Student: The target is a bacterial DUF433 domain-containing protein.

Its sequence: MTIVESTQEVPLTVTPDGTIRITGSRVSLDSVIYHYRHGATAEEIALRFPGLRLADIHSCISYCLNHQEEVDDYLANRERSAAALRERISTDPLQQQGVNEMRERIKARQADCGEMP

The starting nanobody: EVQLVESGGGLVKPGGSLRLSCAASGFTFSGRLLFWFRQAPGKEREFVSAIAFSGITNYADSVKGRFTISRDNAKNSLYLQMNSLRAEDTAVYYCVTNPIPGYPDAAYWGQGTLVTVSS

This is the structural model for those sequences.
Amino acid sequence: MTIVESTQEVPLTVTPDGTIRITGSRVSLDSVIYHYRHGATAEEIALRFPGLRLADIHSCISYCLNHQEEVDDYLANRERSAAALRERISTDPLQQQGVNEMRERIKARQADCGEMP
Amino acid sequence: EVQLVESGGGLVKPGGSLRLSCAASGFTFSGRLLFWFRQAPGKEREFVSAIAFSGITNYADSVKGRFTISRDNAKNSLYLQMNSLRAEDTAVYYCVTNPIPGYPDAAYWGQGTLVTVSS
């Protein structure tokens, strides 16, 4: 009996800022899986994100279905971070000011971080 | 408390190999993105590699093909296999996690392990 073995490169990459994206695009794993889990076909996802190849969308969905627990943990961690930020902004005007100040400090740090010890 | 401890650094000749390890305590690696960063003297910290799931990885162009990142969630450990080492790989190597929920700019960083590549 011959067992068919396949090696499949996953069209996903982890960016240094901690996002999983479809390789070669700015589209996040979160966006693709959100639409898939809400009933979109791979073809419908391709229409929403026209820079993605249909084959890459199918490969992404297949990979995520085979690693559901890890994908769920990843997405849950990202949702907790986003929910915490939304709650701080919606309930505290000073927090909205603080978020804007943090964004400005991040920009300033990025400009200043050309030389590190 | 959350703690990341790197090990496996040392002195190695050009062309040699080292394997770095990082052990976590106070939390589990499951569901987290894991990174290696490095900092050479006089330079800013730079991205080396990242891993999320088996098969989902990224490497800086300068190390691609020579370094391999891996993880073992059961041992709560992250690894970096470094082959064909060059003098420019000399740096302190840091283990890094994705941000804690609610603090998107904060990542946990280990104290680092020194890798020196010298004749």

Tutor: Every structure and binding outcome here is a computer prediction, with nothing measured.

Student: What does S30R/T57L do?

Tutor: Predicted affinity increases, making this candidate the template for further substitutions. In CDR1, Ser30's hydrogen bond to target Asp73 gives way to a salt bridge from Arg30 to target Glu69. In CDR2, position 57 goes from grazing the target to forming a backbone hydrogen bond with its Thr13. Either substitution could be responsible.

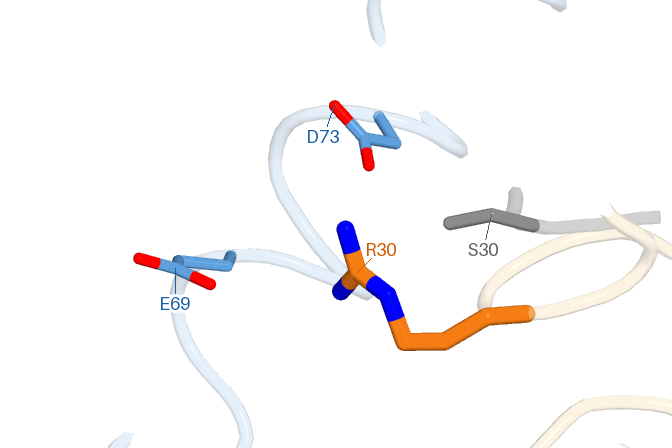
S30R is shown with the old side chain gray, the new one orange, and target Glu69 and Asp73 blue. The close-ups each come from a single predicted structure, whose polar contacts are dashed; the discussion ignores those that don't recur across predictions.

Student: And adding G31R?

Tutor: The modelled interaction gets stronger, and Arg31 is kept. Gly31 only brushes target Glu70 and Asp73, whereas arginine lies against Asp73 and forms a salt bridge with Glu69. Binder Arg30 also pairs with target Glu70, though binder Leu33 loses some packing. A long, positive side chain appears to suit this acidic helix.

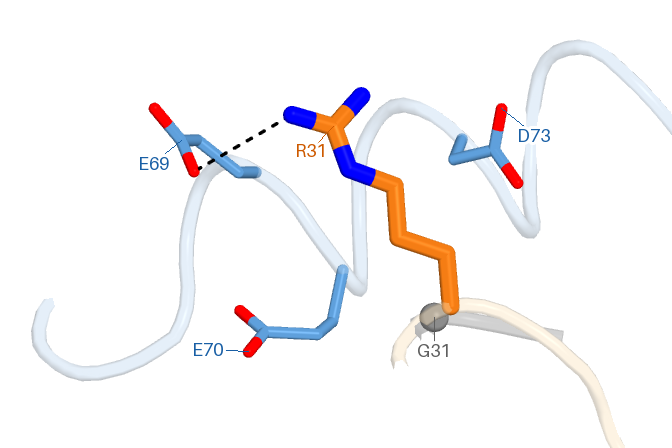
G31R is shown beside target Glu69, Glu70 and Asp73.

Student: How about R31H/F53R/S54I?

Tutor: It is strongly disfavored by the calculation, with no reliable binding geometry. It gives up Arg31's salt bridge, replaces Ser54 beside target Tyr63, and puts a charge where CDR2's Phe53 nestles among target Ile20, Tyr63, Glu70, Val71 and Tyr74. That largely nonpolar patch probably suits arginine poorly, but the effects cannot be separated.

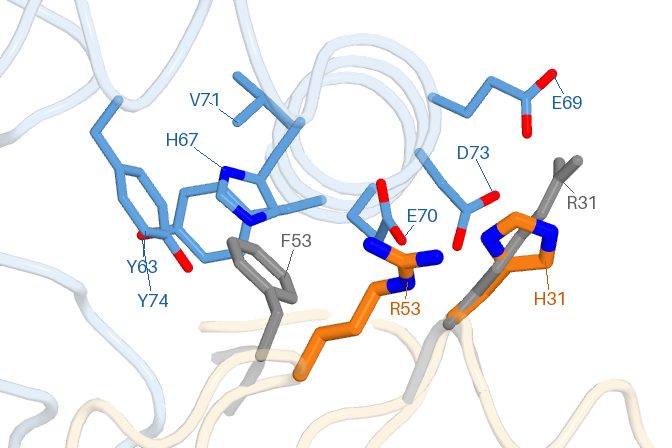
F53R and R31H are overlaid on the earlier pose near target Tyr63, Glu69 and Tyr74.

Student: What happens with R30K/L33W/F53Y?

Tutor: Predicted affinity decreases sharply, and the nanobody cannot be placed with confidence. Lysine keeps the charge that pairs Arg30 with the target's glutamates. However, tryptophan may crowd Leu33's spot against target Gly18 and Tyr74, and tyrosine brings a hydroxyl into Phe53's greasy surroundings. No single cause is isolated.

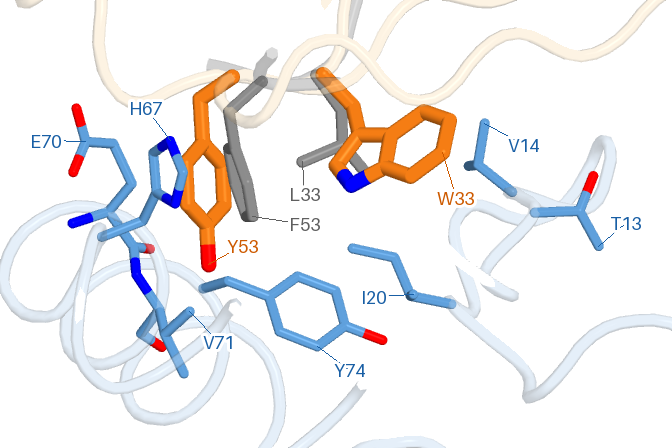
L33W and F53Y are overlaid on the earlier pose near target Val14, Ile20 and Tyr74.

Student: And I51L/F53P?

Tutor: This is a far poorer predicted binder, again without a dependable pose. Ile51 only skims target Val14, so suspicion falls on proline, which removes Phe53's aromatic ring and may distort CDR2.

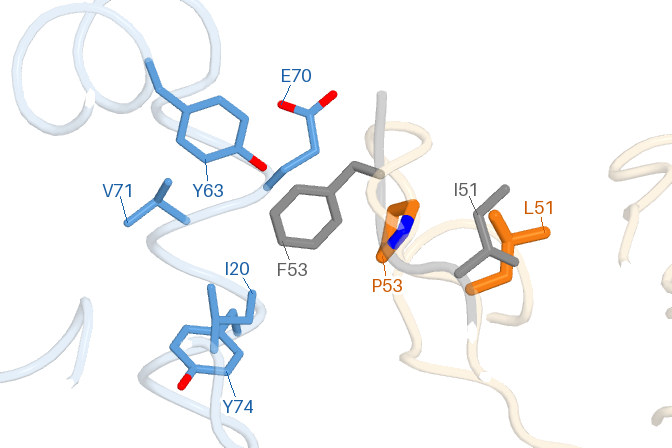
F53P and I51L appear with target Ile20, Tyr63 and Tyr74.

Student: What about I56L/L57T/A107G?

Tutor: It is favored by the calculation and becomes the template. Ile56 touches target Leu12, Thr13, Val14, Ile20 and Tyr63, while Leu56 meets Val10 and Tyr63. Restoring Thr57 drops its backbone hydrogen bond, and CDR3 position 107 has no lasting contact either way. The pose shifts, bringing binder Arg31, Arg32 and Leu33 against target Glu70, Asn77 and Val14 respectively, while other packing is lost. The gain may reflect that overall resettling.

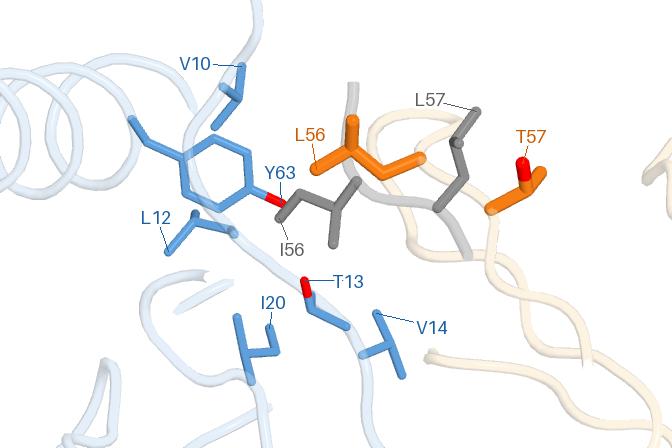
I56L and L57T appear with target Val10, Leu12, Thr13 and Tyr63.

Student: How does R31N fare?

Tutor: The modelled interaction gets much weaker, and no trustworthy pose emerges. In the template, Arg31 forms salt bridges with target Glu69 and Asp73, which short, neutral asparagine cannot do. That is probably only part of the reason, since earlier designs dock with glycine here.

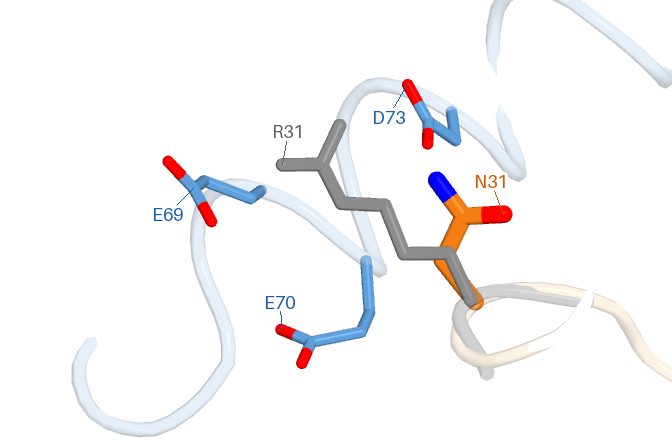
R31N is overlaid on the earlier pose beside target Glu69, Glu70 and Asp73.

Student: What does I100H do in CDR3?

Tutor: Predicted affinity decreases, so Ile100 stays. Both residues rest against target Ser81, and histidine adds a hydrogen bond to it, so the contacts do not explain the decline. An extra hydrogen bond need not be a net gain, because polar groups must shed water to form it.

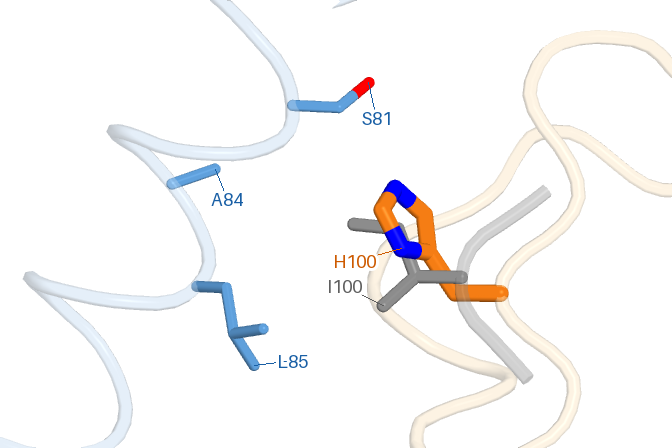
I100H is shown with target Ser81, Ala84 and Leu85.

Student: And L56F/Y103S?

Tutor: The calculation strongly disfavors it. Phe56 still finds packing, against target Leu12, Val14 and Tyr63. In CDR3, however, Tyr103 lies on target Leu85 and Arg88, and serine scarcely reaches Arg88. Losing that ring is a plausible cause, though Phe56 may contribute.

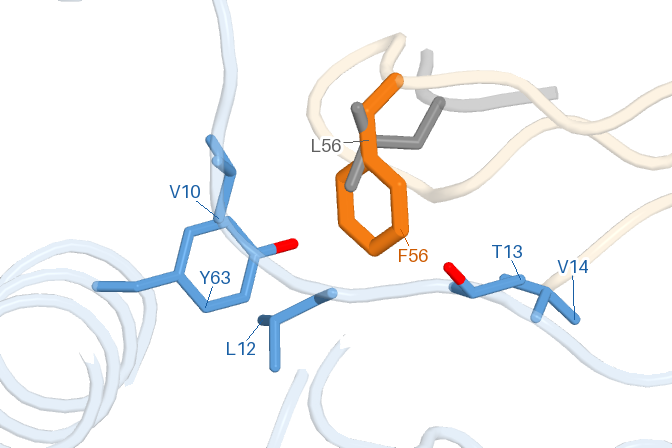
L56F is shown with target Val10, Leu12, Val14 and Tyr63.

Student: What about Y103G alone?

Tutor: Predicted affinity decreases steeply. Glycine loses the contacts with target Leu85 and Arg88, the pose shifts, and binder Phe37 leaves target Pro16. This suggests that Tyr103's broad ring anchors CDR3 on the helix and helps position the whole nanobody.

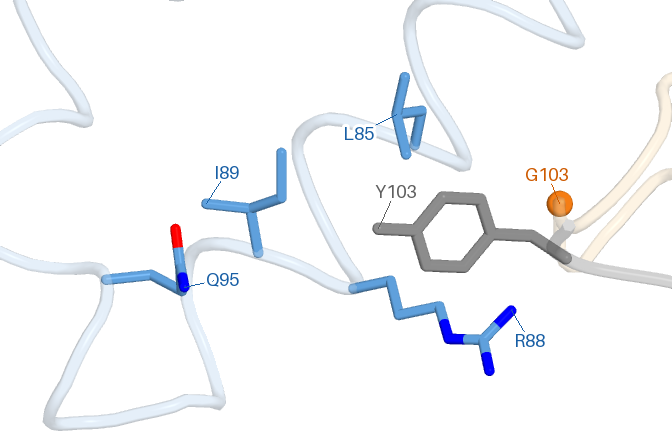
Y103G appears beside target Leu85, Arg88 and Ile89.

Student: What comes of F35T?

Tutor: It is a much poorer predicted binder, with no convincing placement. Phe35 covers target Val14 and Gly18, both in strands. Glycine leaves backbone exposed for a flat ring to lie on, and threonine is probably too small to cover that surface.

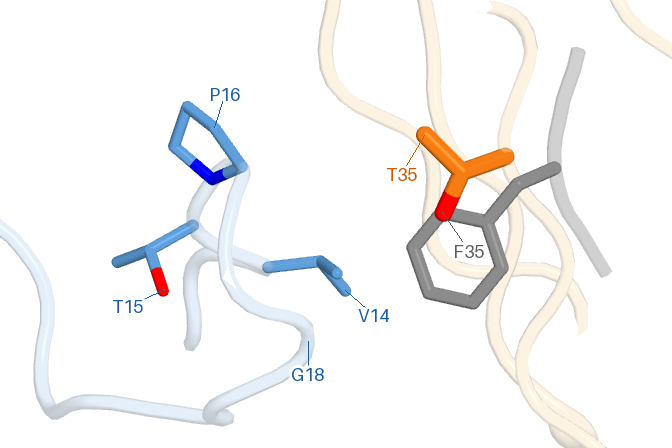
F35T appears with target Val14, Pro16 and Gly18.

Student: And P101L?

Tutor: The modelled interaction gets stronger, and Leu101 joins the template. Proline touches target Asp17, while leucine also reaches Pro16. Binder Asn98 and Tyr103 gain hydrogen bonds to target Ser81 and Asp92 respectively, although some packing elsewhere goes. Leucine may both add nonpolar contact and let CDR3 settle better.

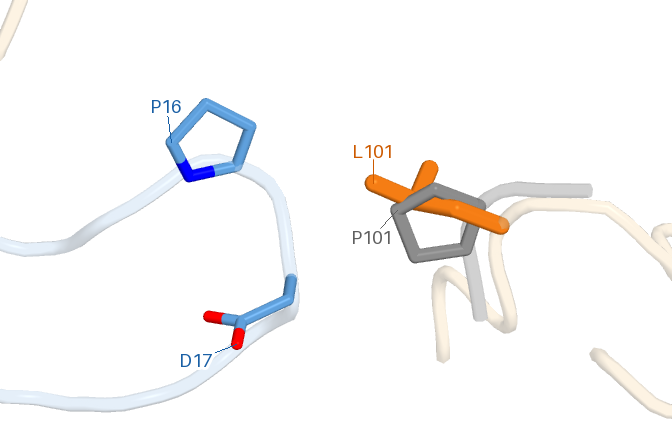
P101L is shown beside target Pro16 and Asp17.

Student: How does R31Y/A52L/S54D compare?

Tutor: It is heavily disfavored by the calculation. Tyr31 stays against the acidic helix, but a hydrogen bond to target Glu69 replaces arginine's salt bridges. Leu52 meets target Val14 more fully than alanine does, and Asp54 keeps serine's contacts with target Tyr63 and His67. Removing positive charge while adding negative charge near an acidic surface is a likely explanation.

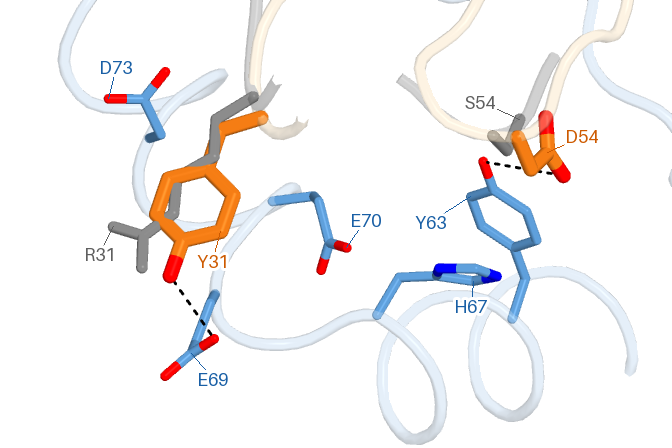
R31Y and S54D appear with target Tyr63, His67, Glu69 and Asp73.

Student: What does P99D do?

Tutor: Predicted affinity decreases greatly, and the binding geometry becomes uncertain. Pro99 sits against target Asp17, so aspartate would put like charges together. It also removes a backbone constraint that may shape CDR3.

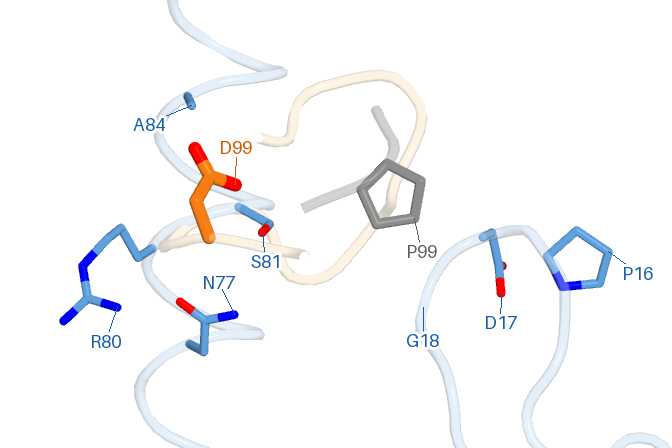
P99D is overlaid on the earlier pose near target Asp17, Asn77 and Ser81.

Student: And L101N?

Tutor: The modelled interaction gets far weaker. Asparagine does not maintain leucine's contacts with target Pro16 and Asp17, and the hydrogen bonds from binder Asn98 and Tyr103 disappear. A polar amide seems a poor partner for the target's proline ring, despite being close to leucine in size.

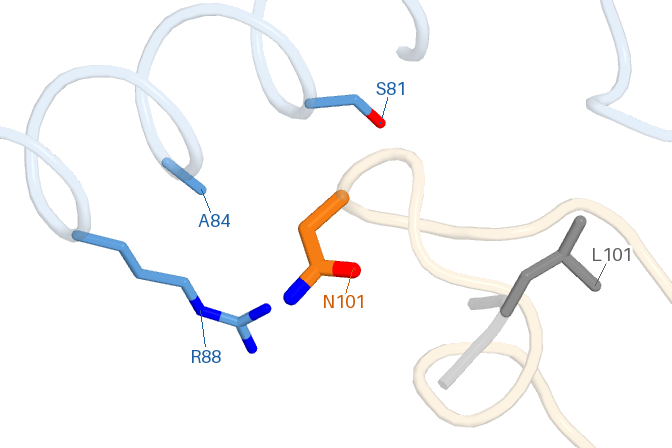
L101N is shown with the old binder overlaid on the new pose, near target Ser81, Ala84 and Arg88.

Student: What about L33I?

Tutor: It is a poorer predicted binder, so Leu33 remains. Isoleucine retains the contacts with target Ile20 and Tyr74 and adds Val14. Meanwhile, binder Asn98 loses its hydrogen bond, and binder Asp105 loses its packing against target Arg88. Branching nearer the backbone may subtly alter how the nanobody sits.

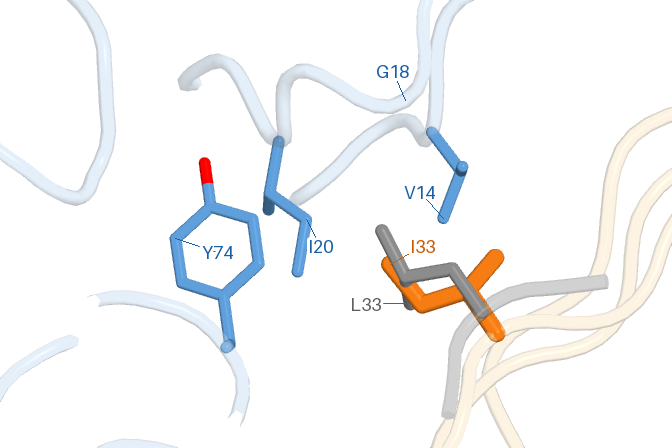
L33I appears with target Val14, Ile20 and Tyr74.

Student: How does N98D/L101P/D105E fare?

Tutor: Predicted affinity decreases by a wide margin. Position 98 trades its hydrogen bond to target Ser81 for contact with Asn77 and a salt bridge with Arg80. Glu105 preserves the salt bridge to target Arg88. Returning to Pro101 gives up target Pro16, and binder Tyr103 loses its hydrogen bond. That reversal probably contributes, but the other substitutions may too.

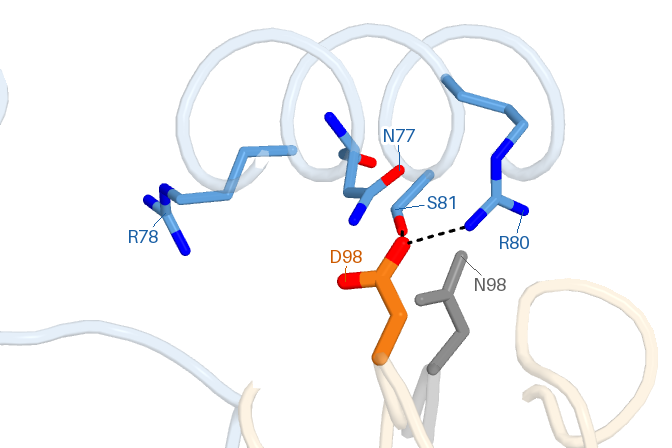
N98D is shown with target Asn77, Arg80 and Ser81.

Student: What does F35T do now that the template carries Leu101?

Tutor: It is again strongly disfavored by the calculation, with no reliable pose. Leu101 apparently cannot compensate for removing the ring from target Val14 and Gly18.

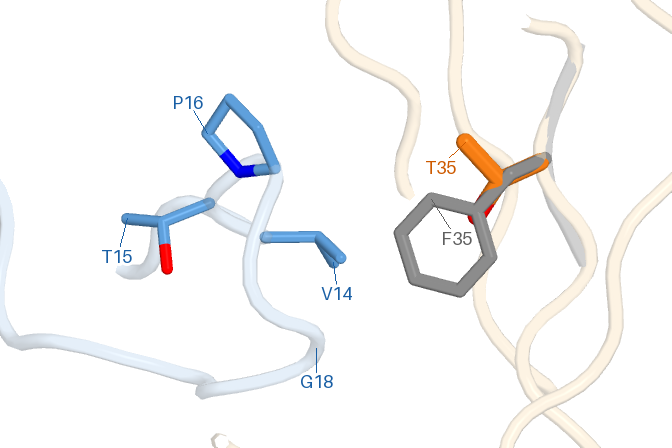
F35T is overlaid on the earlier pose beside target Val14, Pro16 and Gly18.

Student: And L101Y?

Tutor: The modelled interaction gets much weaker. Tyrosine leaves target Pro16 and Asp17 and merely grazes target Arg105. Binder Phe37, Asn98 and Tyr103 also lose contacts. The ring may be too bulky or too polar for the spot leucine fills.

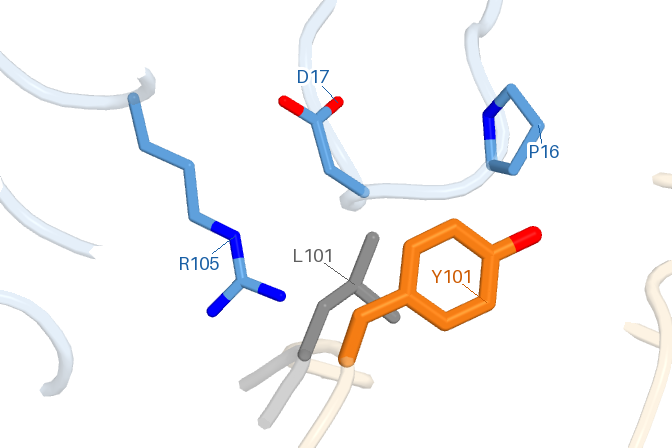
L101Y appears with target Pro16, Asp17 and Arg105.

Student: Which candidate comes out best overall?

Tutor: The template carrying S30R/G31R/I56L/P101L/A107G, a far better predicted binder than the starting nanobody, with a confidently modelled interface.

Its sequence: EVQLVESGGGLVKPGGSLRLSCAASGFTFRRRLLFWFRQAPGKEREFVSAIAFSGLTNYADSVKGRFTISRDNAKNSLYLQMNSLRAEDTAVYYCVTNPILGYPDAGYWGQGTLVTVSS

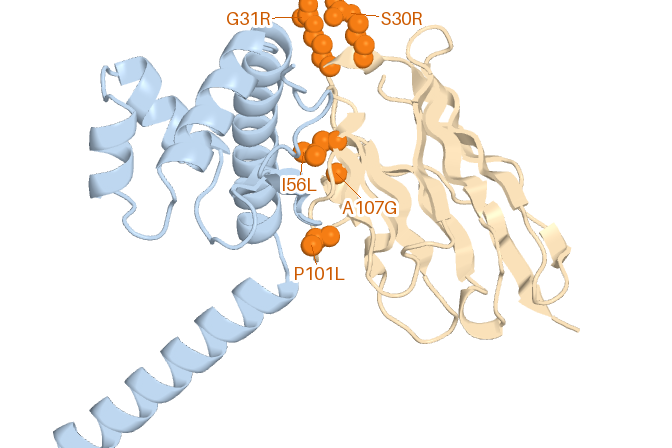
The final complex shows the target pale blue and the binder pale orange, with side chains that differ from the start as orange spheres.

Student: So what does this target want from a binder?

Tutor: The predictions favor positive charge facing target Glu69 and Asp73, supplied by Arg31. Beside it they favor a nonpolar core, with binder Leu33 against target Ile20 and Tyr74, Phe35 over target Val14 and Gly18, and Phe53 against target Ile20 and Tyr63. Framework Phe37 and Phe47 meet target Pro16, while binder Ser54 and Asn58 hydrogen-bond to target Tyr63 and the Val14 backbone.

In CDR3, they favor Pro99 and the aliphatic Leu101 at the target's Pro16 and Asp17 loop, and Ile100 and the aromatic Tyr103 on the helix around target Leu85. Binder Asn98 and Asp105 add polar links to target Ser81 and Arg88. Of the retained substitutions, only G31R and P101L show their predicted benefit in isolation.

The calculation disfavors replacing Arg31, shrinking the rings at 35 or 103, placing an acid at 99, and using asparagine or tyrosine at 101. Every candidate altering Phe53 also fares badly, though always alongside other substitutions. Finally, an added contact is no guarantee, since His100 and Ile33 each gain one while predicted affinity decreases.